Stepwise changes to a minibinder for a RES family NAD+ phosphorylase

The target was a RES family NAD+ phosphorylase from Micrococcales, possibly a single domain of it.

Target sequence: MHGNTRLGNEFNPGAGGRTRFAFFLRPPVPVLYAATTEEAAISESILHDVPAAGGQVRPRDYQGRVVSRLKTTTDLRLVSFHGLGLRQLGIEPRQLTDTESIHYDRTVQWAEAAHEFERQGRRAHGTSWMSRRCNSDKAVMLFGDRVPADALAIDASYGRAFDLPADLAWLSDFCAPLHIDVVG

Starting binder: SDDDLPDPENIDVNKLTLAQVRKLFRMALEIKISKKVLVKLFEFLEVVPMREDPSGKIRFTPLPKDVKINN

The predicted pose of the binder on its target:
């Protein structure tokens, strides 16, 4: 267990357990999860298991966690698991994105299909869906074998590390309107 | 519903009724179906750019523990 230093634009090559949309194929397609806003990123990670009515965030939920800001240097194409297309088919997007972890073998199959899908001879760079907690914000997952190496740049002017007291204080202020106490 | 579905190995997406398409997507949410069929069904989904909105070129990623911050 020797760490690669992992930057905010570094794809996960297959480490860890199954998630909603990873991993598939052999060798596994590397993936990167991101969100369009700070709120969505925190909600999909640190706040993932906190009830909508409120609750607590404990040290095990935020210790060692870092938020980075990324910039795209080129347009990336995403298969949309939200929006009008799914609703026209009679499927609420939440039926895909609110699944329990025991159903991830099916949602991973959707990610694999998006990876293979072509439109007009062009493949997608990833998928997008609506954040479970933040109604207006998107989550994305990118395929490491499709995204060009220089397509994601880290914005060095931004970062939060929740082991740092100032950033933990920021997290507490962020969580307060949500009725979430940051303990510790 | 109870609509008959075509043979999965011989599905022509252009000949599916809307009811059949809806049934296939619902099945894909509940059970694994053929990847070939699912990829063909994705013709009904939107492909959108990962565009920067007016607020800038900003994307956020929570990092795993043990990742060093690049300063």
């Amino acid at each position: 267990m020797h760490g690669n230093t992992r930057l905010g634009n570094e794809f996960n090559p297959g480490a860890g357990g199954r998630t909603r949309f990873a991993f598939f194929l052999r060798p596994p397609v590397p993936v990167l999860y991101a969100a369009t806003t700070e709120e969505a990123a925190i909600s999909e990670s640190i706040l993932h298991d906190v009830p909508a009515a409120g609750g607590q965030v404990r040290p095990r939920d935020y210790q060692g966690r870092v938020v980075s800001r990324l910039k795209t240097t080129t347009d990336l194409r995403l298969v949309s698991f939200h929006g009008l297309g799914l609703r026209q088919l009679g499927i609420e997007p939440r039926q895909l994105t609110d699944t329990e972890s025991i159903h991830y073998d099916r949602t991973v199959q959707w990610a694999e299909a998006a990876h293979e899908f072509e439109r007009q001879g062009r493949r997608a760079h990833g998928t997008s869906w609506m954040s479970r907690r933040c109604n207006s914000d998107k989550a994305v997952m990118l395929f490491g074998d499709r995204v060009p190496a220089d397509a994601l740049a880290i914005d060095a002017s931004y970062g939060r590390a929740f082991d740092l007291p100032a950033d933990l204080a920021w997290l507490s202020d962020f969580c307060a309107p949500l009725h979430i106490d940051v303990v510790g | 519903s109870d609509d008959d579905l075509p043979d999965p190995e011989n599905i022509d997406v252009n000949k599916l009724t809307l009811a059949q398409v809806r049934k296939l997507f619902r099945m894909a949410l509940e059970i694994k179906i053929s990847k070939k069929v699912l990829v063909k069904l994705f013709e009904f989904l939107e492909v959108v750019p990962m565009r920067e909105d007016p607020s800038g070129k900003i994307r956020f990623t929570p990092l795993p523990k043990d990742v060093k911050i690049n300063n």

Every structure and every effect on binding described here was computed, not measured.

1. The first step made the binder replacements L24G and K32R. L24, in the first helix, had no steady target contact, while loop residue K32 lay against target Q109. The pair came out ahead in the prediction and became the running best. R32 kept Q109 and added a hydrogen bond to the backbone of target D105, although binder F44 left target L89. Arginine's extra hydrogen-bond donors may have helped, but its effect was not separated from that of G24.

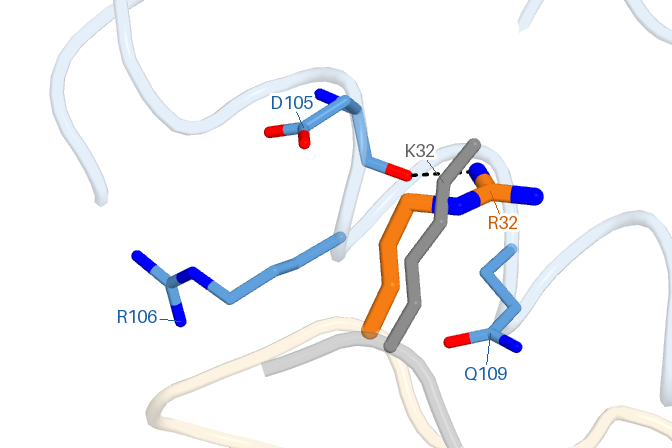
K32R beside target D105, R106 and Q109, with the old side chain gray, the new one orange and target residues blue. These views use one predicted model apiece and draw its polar contacts as dashes; the discussion ignores those that don't recur across predictions.

2. L5I and I31G changed two loop residues: L5 had no steady contact, and I31 only grazed target R106 and Q109. This design was superior by the score, so both replacements were kept. Their own contacts were unchanged and did not explain the gain. Elsewhere, binder R22 bonded to the backbone of target R87, and binder F42 and F44 met target V79 and L89, while the contacts with target D105 and L86 lapsed. The effect may have been indirect.

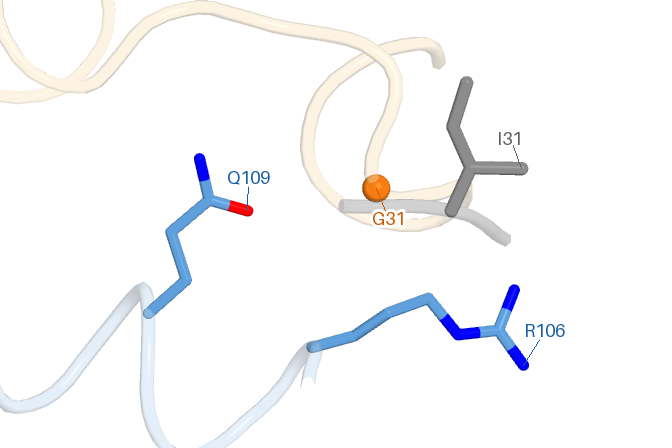
I31G with target R106 and Q109.

3. L38N and E43D both fell in the second helix. L38 had rested on target Q109, W110 and A113; E43 lay on target F117 and hydrogen-bonded to target R119 through the backbone. The variant came out far behind in the prediction and was dropped. No reliable pose emerged. Polar asparagine probably suited the largely hydrophobic patch poorly, though the shorter, less helix-friendly aspartate could have contributed.

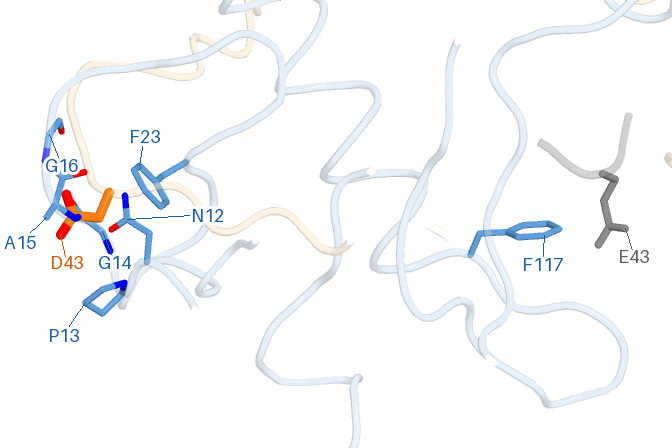
E43D, laid onto the earlier design's pose, near target residues including N12, F23 and F117.

4. Next came E46Q and I58Y. Loop residue E46 shared a backbone hydrogen bond with target S80, and I58, in the second strand, had no steady contact. The score was about level, leaving the running best in place. Q46 kept the bond, as main-chain pairing would allow, and Y58 only brushed target T36, R69, L70 and K71. The pose shifted, and binder R51 lost its salt bridge to target D75.

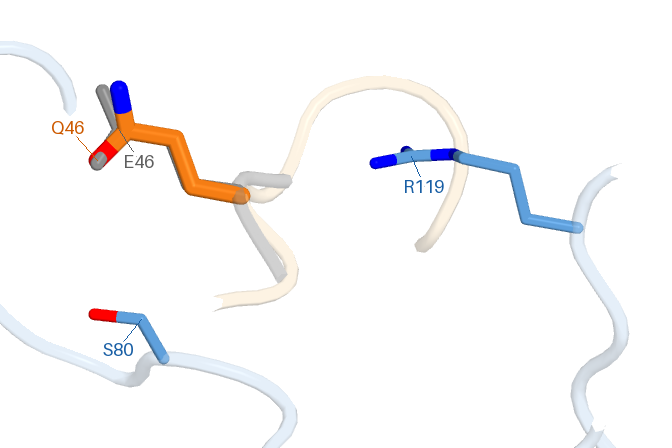
E46Q with target S80 and R119.

5. F60M alone replaced a second-strand ring that sat against target T36 and V140. It was expected neither to help nor to hurt and was not adopted. M60 leaned on target K138 instead, suggesting that this site did not require an aromatic side chain.

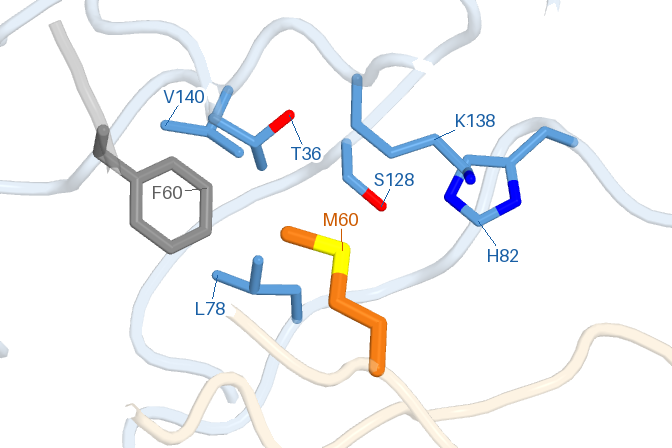
F60M, with the old binder laid onto the new pose, among target residues including T36, K138 and V140.

6. K65P and N70S altered two tail residues without steady contacts. The prediction put the variant even with the running best, which stayed. P65 touched target N12, binder P62 and P64 reached target M1, and binder L63 met target A35. S70 remained free. Extra contacts from a probably flexible tail brought no evident advantage.

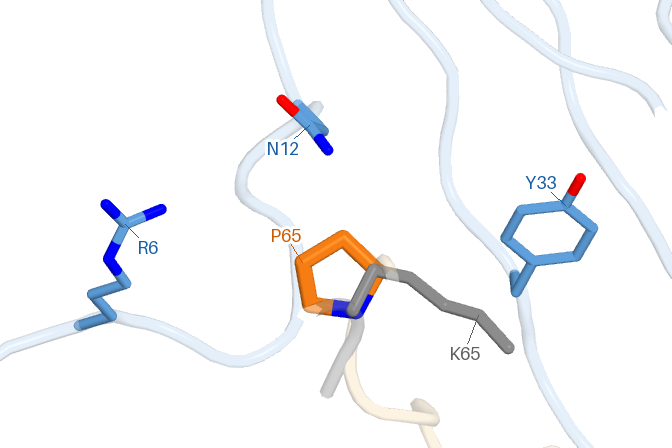
K65P with target R6, N12 and Y33.

7. F25Y and F42D changed one ring in each helix. F25 had pressed on target L89, I91 and W110, and F42 nestled among target V79, F81, W110, A113, A114 and F117. The result was far inferior by the score and was discarded. The complex could not be modelled with confidence. Putting a charge into F42's hydrophobic pocket was the likeliest cause, but the added hydroxyl at position 25 was never tested alone.

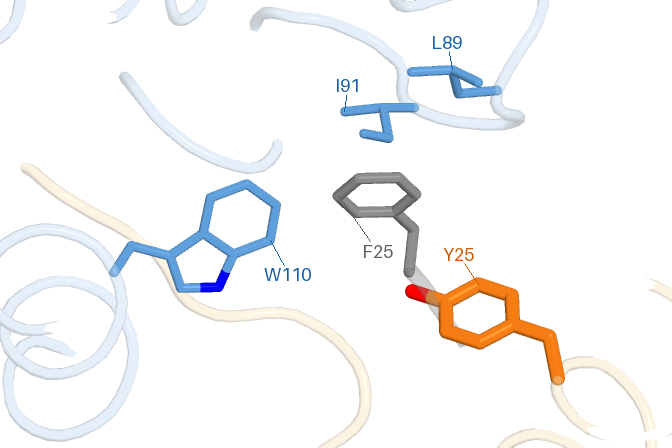
F25Y, laid onto the earlier design's pose, with target L89, I91 and W110.

8. This step combined M50S and D66R. In the first strand, M50 paired with the backbone of target L76 and laid its side chain on target L76 and L78; D66 had no steady contact. Together they were expected to hurt greatly, and neither was kept. S50 held on to L76, even adding a hydrogen bond, but lost L78, while R66 stayed unengaged. The pose moved, costing contacts with target R87, Q109 and T36. Strand pairing probably needed methionine's nonpolar bulk as well, although R66 could not be excluded as a cause.

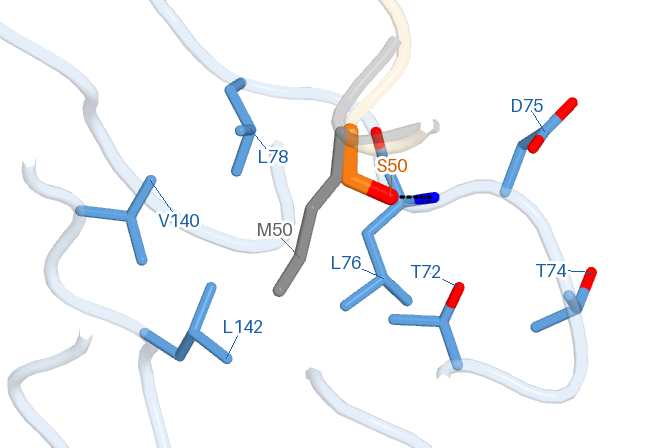
M50S among target residues including L76, L78, V140 and L142.

9. I33L and L38G were tried together. Loop residue I33 had a backbone hydrogen bond to target Q109, and L38 covered target Q109, W110 and A113. In the prediction the pair fell far behind, so the running best stood. No trustworthy pose was found. Glycine removes a side chain and tends to loosen a helix. As in step 3, the loss of leucine at 38 was a plausible cause, though again it had a companion replacement.

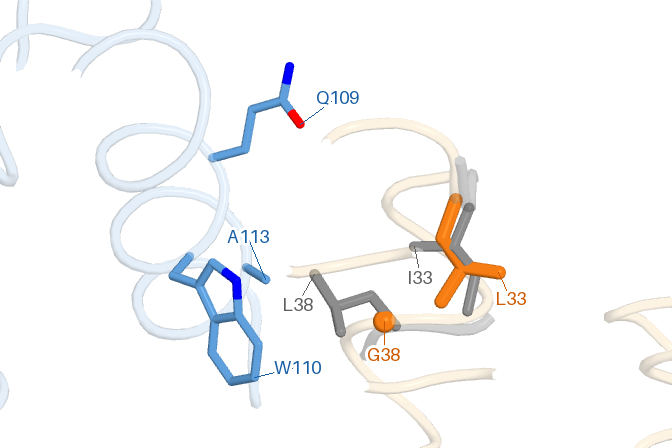
L38G and I33L with target Q109, W110 and A113.

10. F25H and L29V addressed neighboring turns of the first helix. F25 touched target L89, I91 and W110, and L29 touched target I91, Q95, L96 and W110. By the score this design was much inferior, and it was set aside. Both new residues lost W110, V29 also lost L96, and hydrogen bonds to target R87 and Q109 disappeared. A more polar ring and a shorter branch probably covered this hydrophobic surface less well; their shares of the loss were unknown.

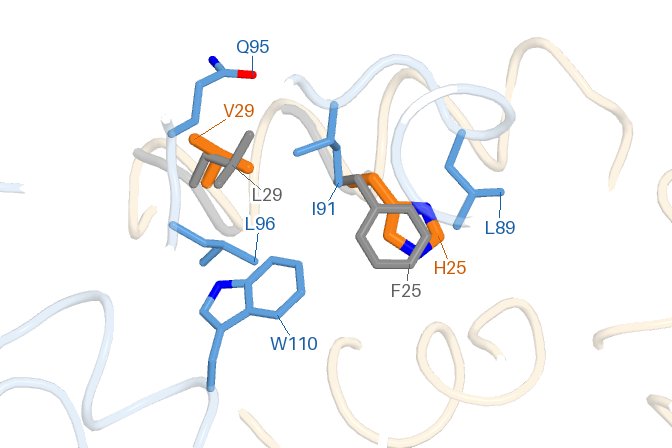
L29V and F25H with target L89, I91, Q95, L96 and W110.

11. I33S and N71Y replaced the loop residue whose backbone bonded to target Q109 and the uncontacted last residue of the binder. The predicted outcome hardly moved, and the running best was retained. S33 preserved the bond, and Y71 formed one with target Q88. Position 33 seemed not to need a hydrophobic side chain, which made L38G the stronger suspect in step 9.

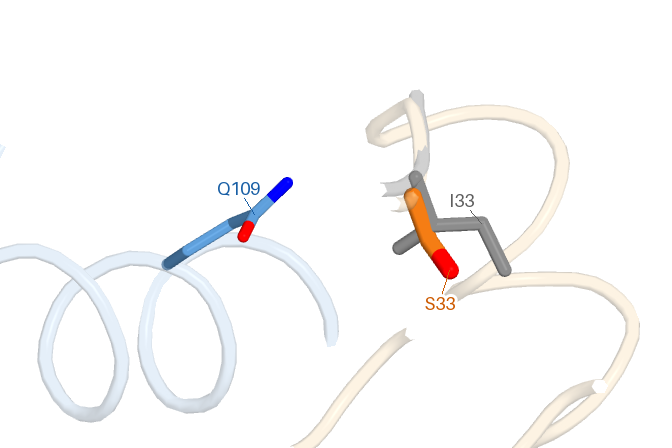
I33S with target Q109.

12. K35R was paired with K65F. K35, in the second helix, lay against target E112 and E116 and formed salt bridges with both; K65 had no steady contact. Neither superior nor inferior by the score, the variant was not carried forward. R35 kept both bridges but nestled against E112 only, F65 found no partner, and binder L29 lost target I91. Either positive side chain appeared to suit the two glutamates.

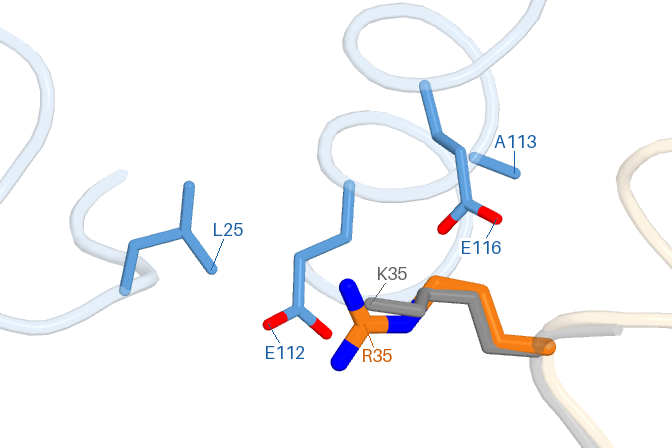
K35R with target L25, E112, A113 and E116.

13. V47F and F60V changed one residue in each strand. V47 had touched target R77 and R119, and F60 target T36 and V140. The design drew level in the prediction and was not taken up. F47 spread onto target V79, F117 and A124 too, while V60 switched to target L78 and K138, with a backbone hydrogen bond to the latter. Binder E52 gained a bond to target T72, and binder A28 lost one to target W110. Both sites may have been tolerant, or their effects may have cancelled.

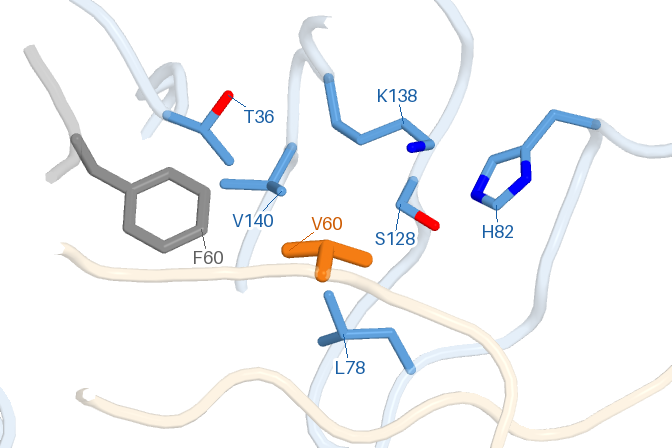
F60V, with the old binder laid onto the new pose, among target residues including T36, L78, K138 and V140.

14. R51Q and I58G replaced a first-strand arginine bridged to target D75 and a second-strand residue without steady contact. No real help or harm was expected, and the running best remained. In a shifted pose, Q51 hydrogen-bonded to target K138, G58 skimmed target R69, L70 and K71, and binder F60 left target V140. As in step 4, the D75 bridge looked dispensable.

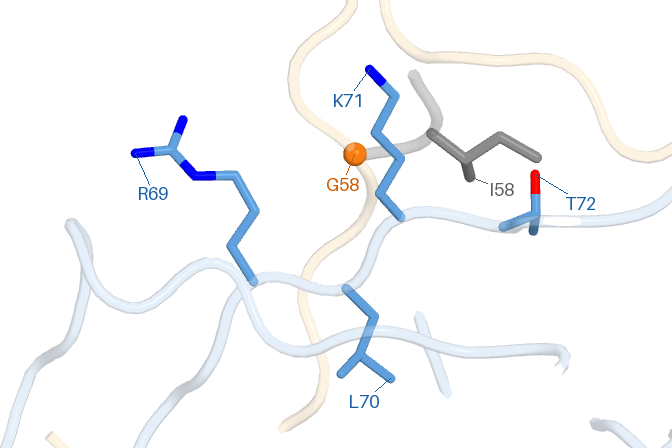
I58G with target R69, L70, K71 and T72.

15. P49R changed a first-strand proline that had only lightly touched target L76. This single replacement came out ahead in the prediction and was kept. R49 settled against target D75, binder E52 gained hydrogen bonds to target T72, and binder L63 met target R77, while binder A28 lost its bond to target W110. Removing proline may have let the strand lie more regularly, and a positive charge plausibly suited D75, although R49 showed no salt bridge.

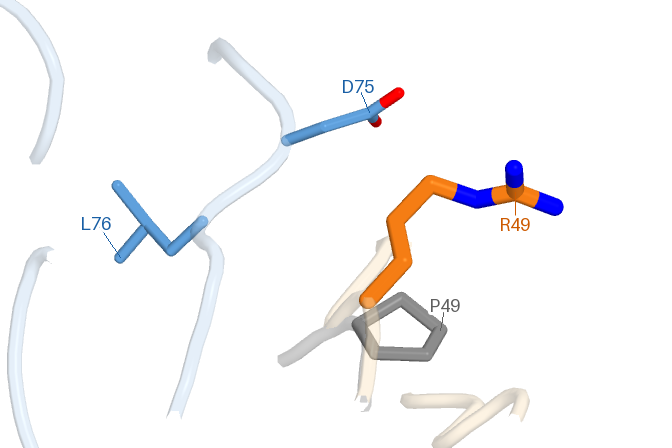
P49R with target D75 and L76.

The best design overall carried L5I, L24G, I31G, K32R and P49R. It was far superior to the start by the score, and its interface was predicted with confidence.

Final binder: SDDDIPDPENIDVNKLTLAQVRKGFRMALEGRISKKVLVKLFEFLEVVRMREDPSGKIRFTPLPKDVKINN

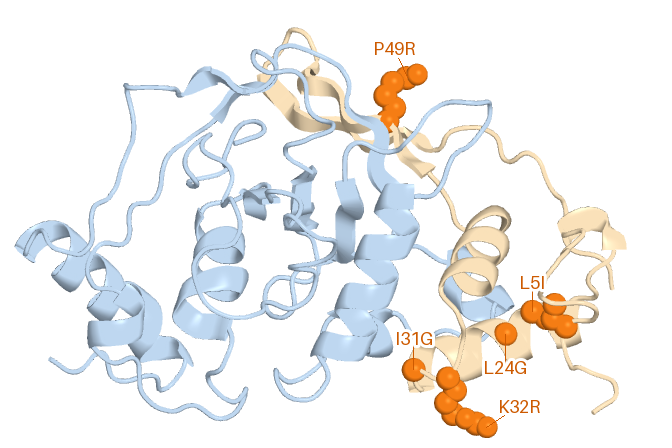
The final complex, with the target pale blue, the binder pale orange and side chains that differ from the start as orange spheres.

The predictions favored a hydrophobic helical face on the binder: phenylalanine at 25 and 42 and leucine at 29 and 38, all meeting target W110 and together covering neighbors such as F81, L89, I91, A113 and F117. They also favored a strand running along target L76 to S80, with backbone bonds from binder 46, 48 and 50, a long nonpolar side chain at 50, and arginine rather than proline at 49. Lysine or arginine at binder 35 suited target E112 and E116, while binder 33, 58, 60 and the tail appeared permissive. The changes to avoid were smaller or more polar residues at 25, 29, 38, 42 and 50, although each large predicted loss came from a pair of replacements, leaving individual contributions inferred.